# Mutating a nanobody against O-acetyl-ADP-ribose deacetylase

The target was a bacterial O-acetyl-ADP-ribose deacetylase, or possibly one domain of it: MLEACRRLGGCPTGEARLTEGYLLPARYVIHTVGPVWQGGDCGEPALLAACYRNSLALAARQGVASIAFPAISCGVYGYPLEAACALAVTTLRHWLSGCDHPLLEVRLVAFDALALRAYQRALEA

The starting nanobody, numbered sequentially along its chain, was: QVQLVESGGGLVQAGGSLRLSCAASERDILVIRMGWFRQAPGKEREFVAAIRMEDGITDYADSVKGRFTISRDNNKNTISLQMNSLKPEDTAVYYCAAIVIRASPTAVVSYDHWGQGTQVTVSS

All structures and binding effects described here were predicted by computer, and none was measured.

Round 1. D28I/I101M/R102K/H113Y changed four contact residues. In CDR1, D28 hydrogen-bonded to target Q120. In CDR3, I101 nestled among target L92, R93, L96, L108 and L123, R102 paired with the backbone of target V106 and L108 and salt-bridged E105, and H113 touched target L104 and E105. The calculation strongly disfavored the set. M101 shifted toward target V89, K102 lost the backbone pairing and salt bridge, and I28 and Y113 made little contact. The loop had probably slipped off the target's strand, so the starting design remained the baseline.

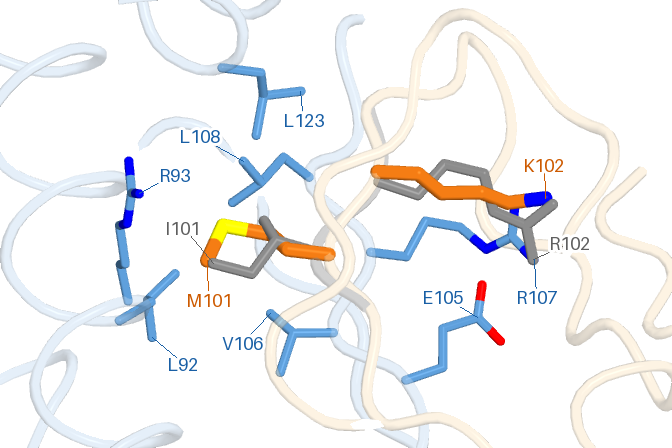
I101M and R102K near target L92, R93, E105 and L108, with old side chains gray, new ones orange and target residues blue. Only one of the repeated predictions is pictured each time, with dashes for its possible hydrogen bonds; a bond that most other predictions lack is treated as absent in the text.

Round 2. S104F/V109T/H113N stayed within CDR3, where S104 hydrogen-bonded to target R107, V109 grazed target S66 and R107, and H113 bonded to target E105. The modelled interaction got weaker. F104 kept the serine's backbone bonds to target L108 and A110 but could not hydrogen-bond through its ring, while T109 and N113 had no lasting contact. Any of these losses could have mattered.

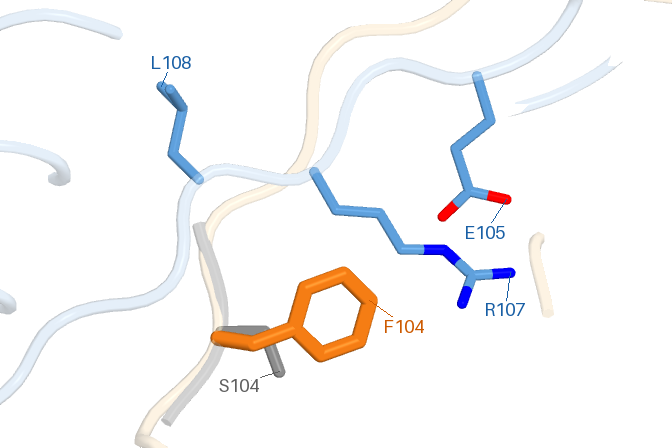
S104F beside target E105, R107 and L108.

Round 3. D28N/R102T/A107P replaced the aspartate at target Q120, the arginine near target E105 and R107, and a CDR3 alanine that brushed target R107 and V109. This was predicted to strengthen binding and became the baseline. N28 kept the bond to Q120, and P107 settled against target V109. T102 preserved the backbone pairing and hydrogen-bonded to E105. Removing a positive charge beside R107 may have helped, as may proline's stiffening of the loop.

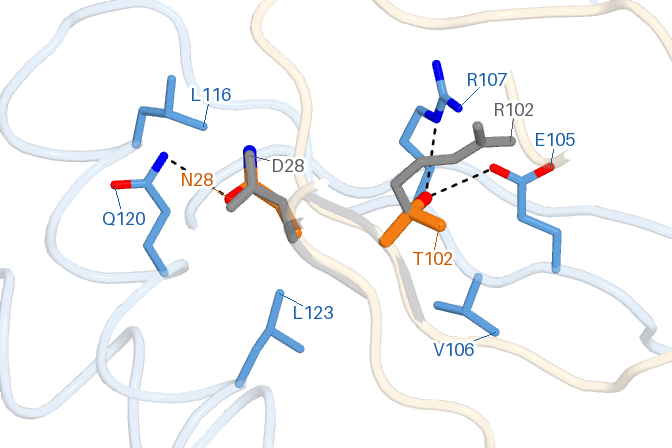
R102T and D28N with target E105, V106, R107 and Q120.

Round 4. P105R/Y111E altered a CDR3 proline that only skimmed target V109 and A110, and a tyrosine with no regular partner. The calculation favored the pair, and both were carried forward. R105 lay along target A110, F111, D112 and L116 and hydrogen-bonded to the backbone of the first two. E111 made no lasting contact, so the longer reach at 105 was the likelier explanation, though it was not tested alone.

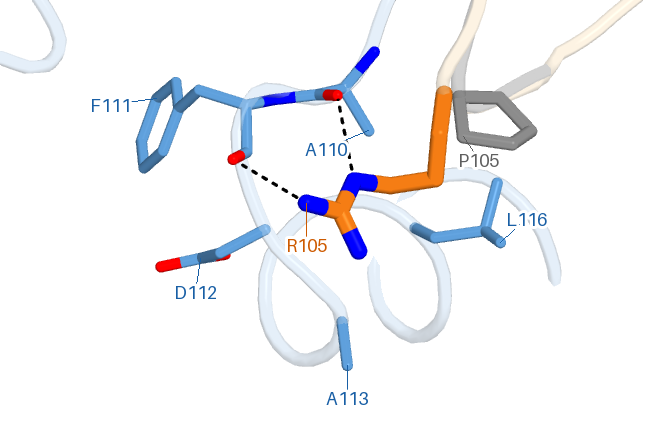
P105R alongside target A110, F111, D112 and L116.

Round 5. In A98N/S104L/T106L/H113P, the outgoing A98 and H113 sat by target L104, S104 bonded to target R107, and T106 lightly touched target R107 and V109. A large predicted loss followed. The new leucine at 104 kept its backbone bonds but gave up the side-chain one, and binder T102 lost its bonds to target E105 and R107. The other replacements added little, suggesting that the loop's polar contacts had been disturbed without compensation.

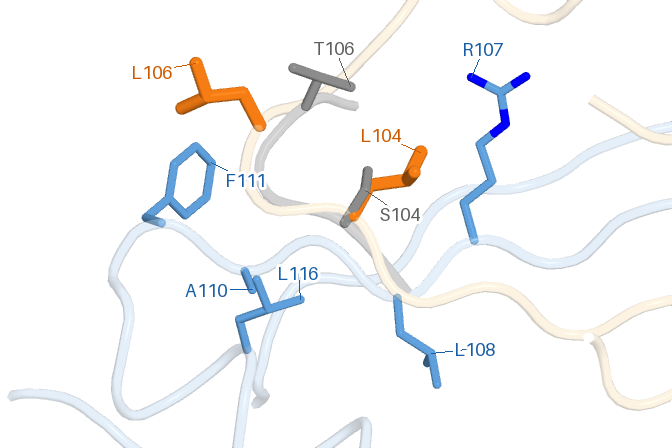
S104L and T106L near target R107, L108 and A110.

Round 6. N28G/T102H swapped two hydrogen-bonding residues: N28, partnered with target Q120, and T102, by now partnered with both target E105 and R107. The result was expected to be a weaker binder. G28 had no side chain to offer Q120, and H102 kept the backbone pairing and R107 but lost E105. Either missing bond might have contributed.

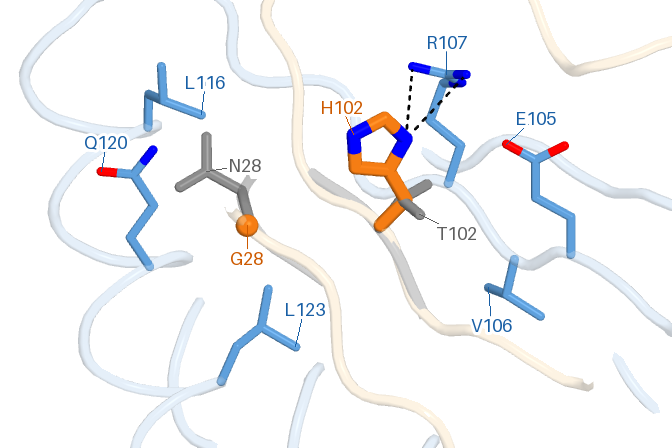
T102H and N28G with target E105, R107 and Q120.

Round 7. T102R/S104G/V109F targeted three binder residues that all contacted target R107, with V109 also resting against target S66 and E105. The changes were predicted to weaken binding. R102 regained its salt bridge to E105 but again put positive charge beside R107. G104 kept only backbone bonds, and F109 moved to target A68. Replacing favorable contacts around R107 with repulsion was a plausible cause.

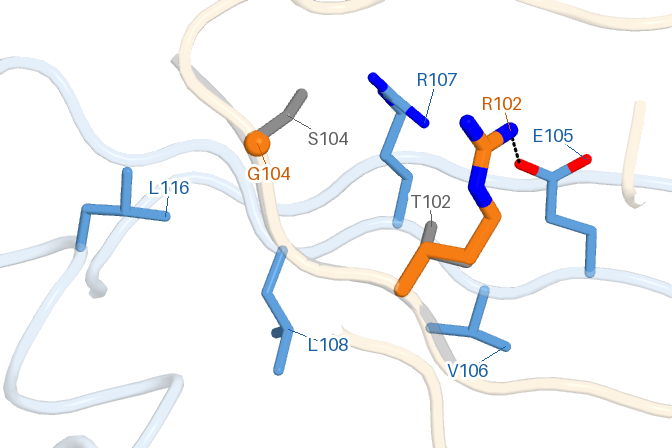
T102R and S104G beside target E105, V106, R107 and L108.

Round 8. N28S/I99L/S104I changed the partners of target Q120 and R107, along with I99, a CDR3 residue lying against target L96 and H101. The modelled interaction got much weaker. S28 still bonded to Q120, L99 added target L104, and I104 leaned on target R107 and V109. However, binder I32, I101 and T102 each lost a contact, hinting that the new shapes had unsettled their neighbors.

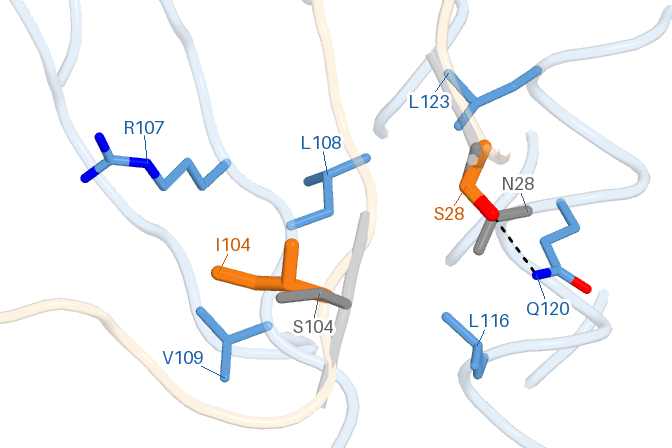
S104I and N28S near target R107, V109 and Q120.

Round 9. L30W/P107M enlarged CDR1's L30, which touched target R93 and L123, and CDR3's P107, then loosely placed by target A68, R107 and V109. The calculation disfavored the pair. Neither larger residue found a new partner, while binder I99, S104 and S110 lost contacts. Tryptophan's bulk or the loss of proline's rigidity may have shifted the fit.

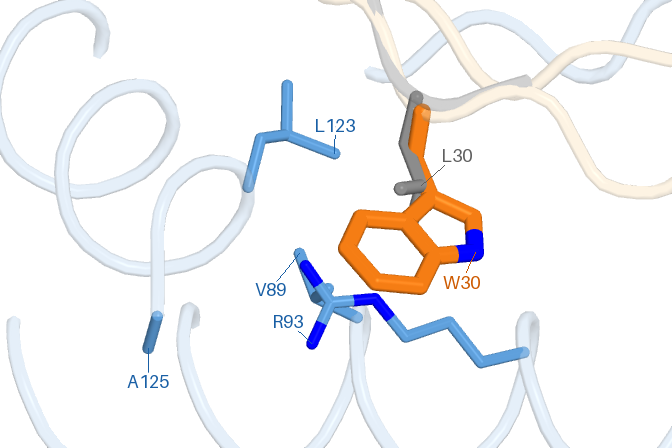
L30W with target V89, R93 and L123.

Round 10. R105Y/P107W put aromatics in place of the arginine spanning target A110 to L116 and the proline near target V109. Predicted binding was essentially unchanged, and the baseline stood. Y105 covered much the same surface without arginine's hydrogen bonds, and W107 spread over target A68, F69, P70 and V109. Binder S110 let go of target E105, so added packing may have offset lost polar contacts.

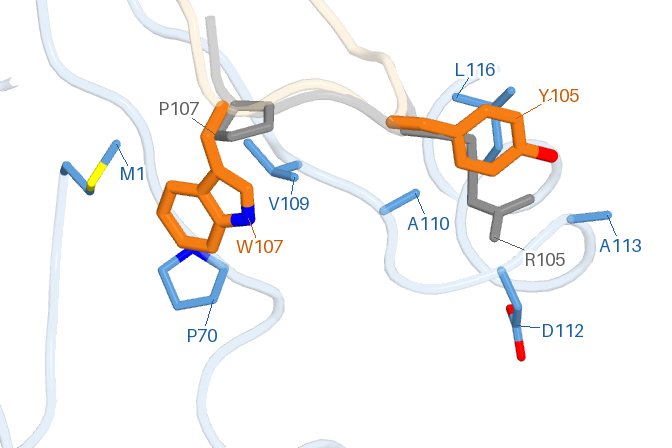
R105Y and P107W among target P70, V109, A110, D112 and L116.

Round 11. A98Y/I99L changed neighbors at the base of CDR3, where A98 just reached target L104 and I99 met target L96 and H101. This design was expected to be a far weaker binder. Y98 gained nothing, L99 again added target L104, and binder S104 lost its hydrogen bond to target R107. Those small differences did not explain so large a drop, though I99L had also featured in round 8.

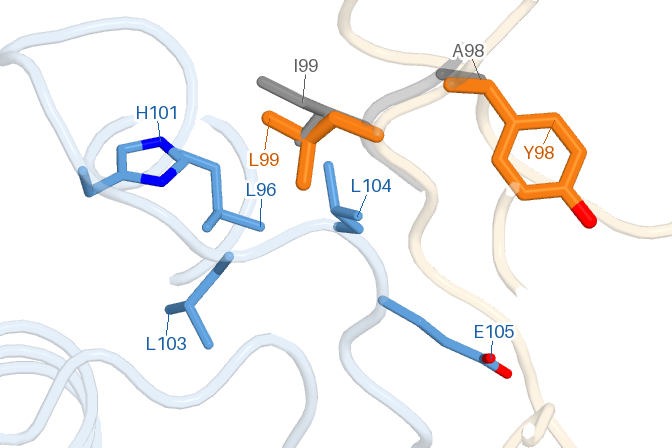
I99L and A98Y near target L96, H101 and L104.

Round 12. L30F/T102P replaced the leucine against target R93 and L123 and the threonine bonded to target E105, R107 and the neighboring backbone. The calculation showed no clear preference, so neither was kept. F30 touched only R93. P102, lacking an amide hydrogen, lost the bond to target V106 but held L108 and rested against E105 and R107. A new salt bridge from binder E54 to target R93 may have compensated.

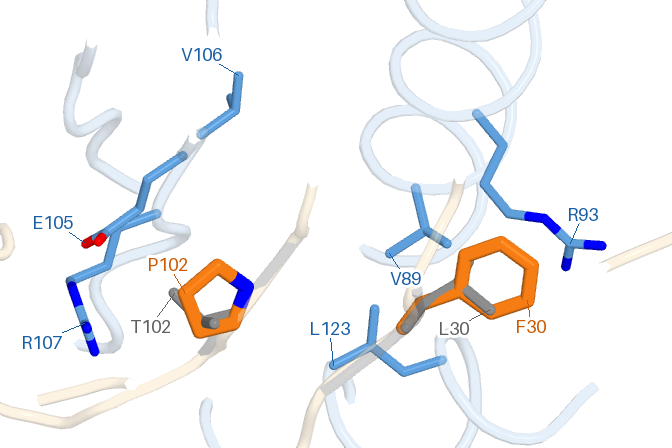
T102P and L30F with target R93, E105, V106 and R107.

Round 13. N28M/A103W/S104V/V108D changed N28 at target Q120, A103 against target Y119, and S104 and V108, both bonded to target R107. It was predicted to weaken binding sharply. M28 moved to target L116, V104 lost serine's side-chain bond, and D108 kept a backbone bond without forming a salt bridge. W103 reached target L108 and L123 while binder I101 lost L123, suggesting that the big ring crowded its neighbor.

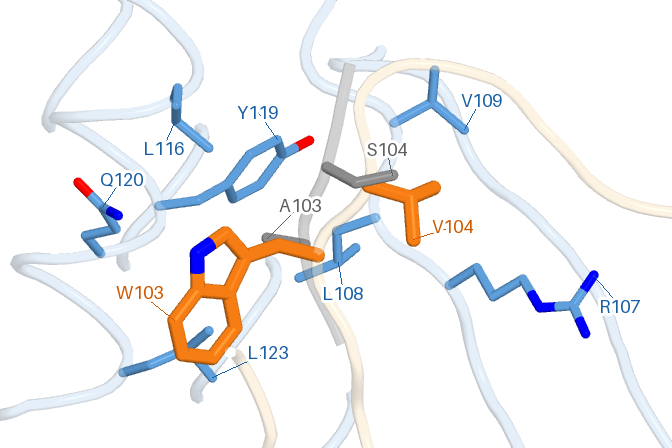
S104V and A103W near target R107, L108, Y119 and L123.

Round 14. I99V/V100R/V109L/D112N again concerned CDR3. I99 touched target L96 and H101, V100 paired with the backbone of target L104 and V106, V109 met target S66, E105 and R107, and D112 had no stable partner. The set brought a predicted gain and became the baseline. R100 kept the pairing and added a salt bridge to E105 and a bond to the L104 backbone. L109 lay across target S66, I67 and A68, V99 retained isoleucine's contacts, and N112 stayed free. Binder R33 also bonded to target L96's backbone. The new contacts probably outweighed binder S104's lost hydrogen bond to R107.

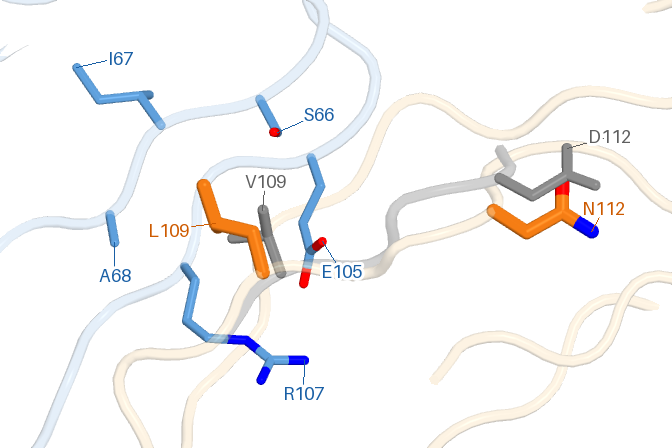
V109L and D112N with target S66, I67, A68 and R107.

Round 15. R100Y/T106S exchanged the arginine bridging to target E105 and a threonine that only brushed target R107 and V109. The modelled interaction stayed about level, leaving the baseline in place. Y100 kept the backbone pairing and lay against target L104 and E105, while S106 remained peripheral. The salt bridge therefore seemed replaceable, perhaps helped by binder S104 and R105 recovering hydrogen bonds.

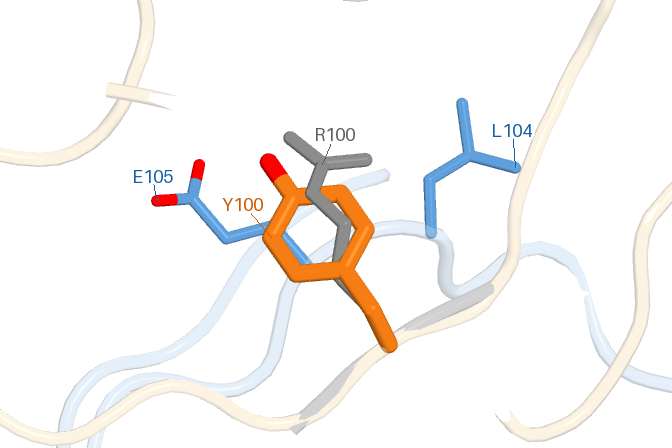
R100Y beside target L104 and E105.

Round 16. R52N/S104M/R105E altered CDR2's R52, bonded to the backbone of target S97, plus S104 against target R107 and R105 along target A110, F111, D112 and L116. The outcome was a predicted loss. N52 fell short of bonding to S97, and M104 kept serine's contacts. E105 on the binder found target A113's backbone but placed an acid beside target D112. That pairing or the lost CDR2 bond could have been responsible.

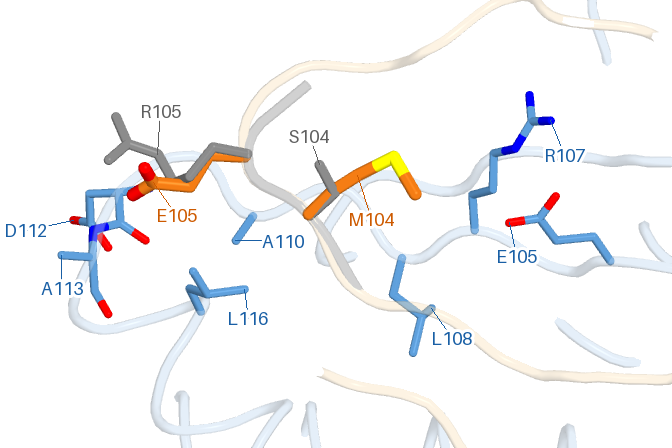
R105E and S104M near target R107, A110, D112 and A113.

Round 17. R105T/T106V shortened the arginine over target A110 to L116 and replaced its neighbor, in slight contact with target R107 and V109. Predicted binding hardly moved, and neither was adopted. T105 still reached A110 and L116, and V106 on the binder stayed marginal. Arginine's full length was apparently dispensable.

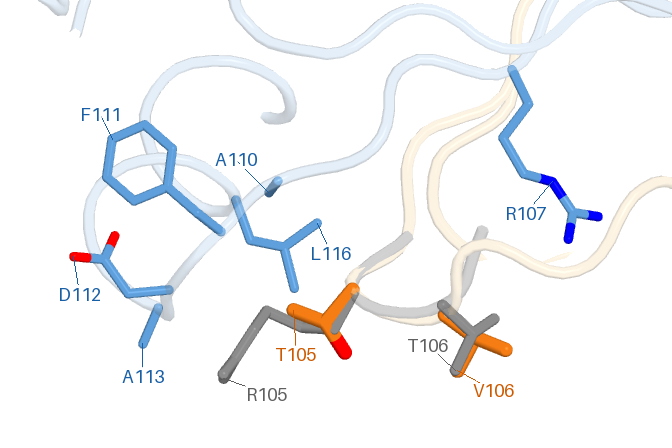
R105T and T106V with target R107, A110 and L116.

Round 18. R100L/S110G removed two CDR3 side chains engaging target E105, one by salt bridge and one by hydrogen bond. The design was expected to be a weaker binder. L100 kept only the backbone pairing, G110 lost contact, and binder E26 lost its salt bridge to target R107. Unlike tyrosine in round 15, leucine made no compensating contact, which probably left E105 poorly engaged.

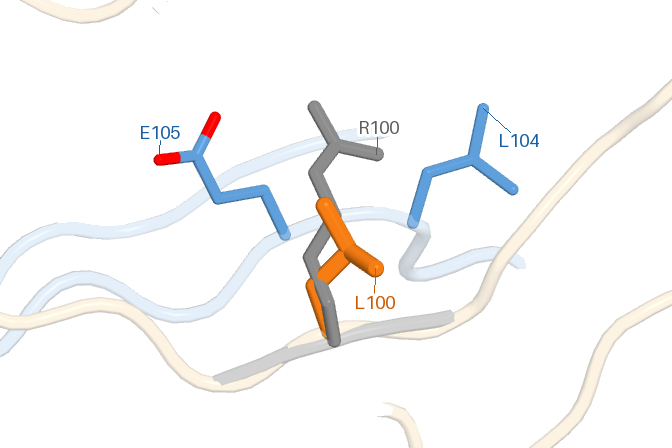
R100L beside target L104 and E105.

The best design came from round 14 and was predicted to bind far more strongly than the start, with a confidently modelled interface. It carried D28N/I99V/V100R/R102T/P105R/A107P/V109L/Y111E/D112N.

Final sequence: QVQLVESGGGLVQAGGSLRLSCAASERNILVIRMGWFRQAPGKEREFVAAIRMEDGITDYADSVKGRFTISRDNNKNTISLQMNSLKPEDTAVYYCAAVRITASRTPVLSENHWGQGTQVTVSS

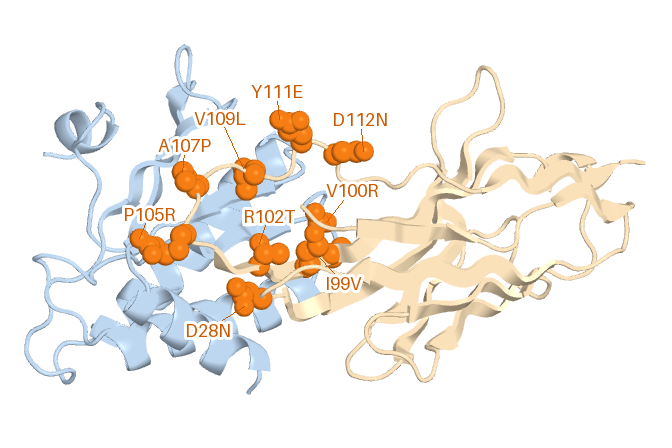
The final complex, with the target pale blue, the binder pale orange and side chains that differ from the start as orange spheres.

The predictions favor a binder whose CDR3 pairs like an extra strand with target residues 104 to 110, through the backbone of binder positions 100, 102 and 104. Beside that strand, they favor binder I101 in the largely hydrophobic patch of target L92, L96, L108 and L123, and a small A103 against target Y119. Target E105 and R107 suit a neutral T102, supported by binder S110 and by arginine or tyrosine at 100. Around the edges, the preferred binder had N28 at target Q120, R52 at target S97 and leucine at 109 over target S66 to A68. Arginine, tyrosine or threonine all served at binder 105.

The calculations argue against positive charge at binder 102, an acid at 105, leucine at 99 and extra bulk at 98 or 103. Every design that replaced binder S104 or H113 also scored a predicted loss. Because mutations always came in groups, these are patterns to follow cautiously, and no single substitution was shown to be the cause.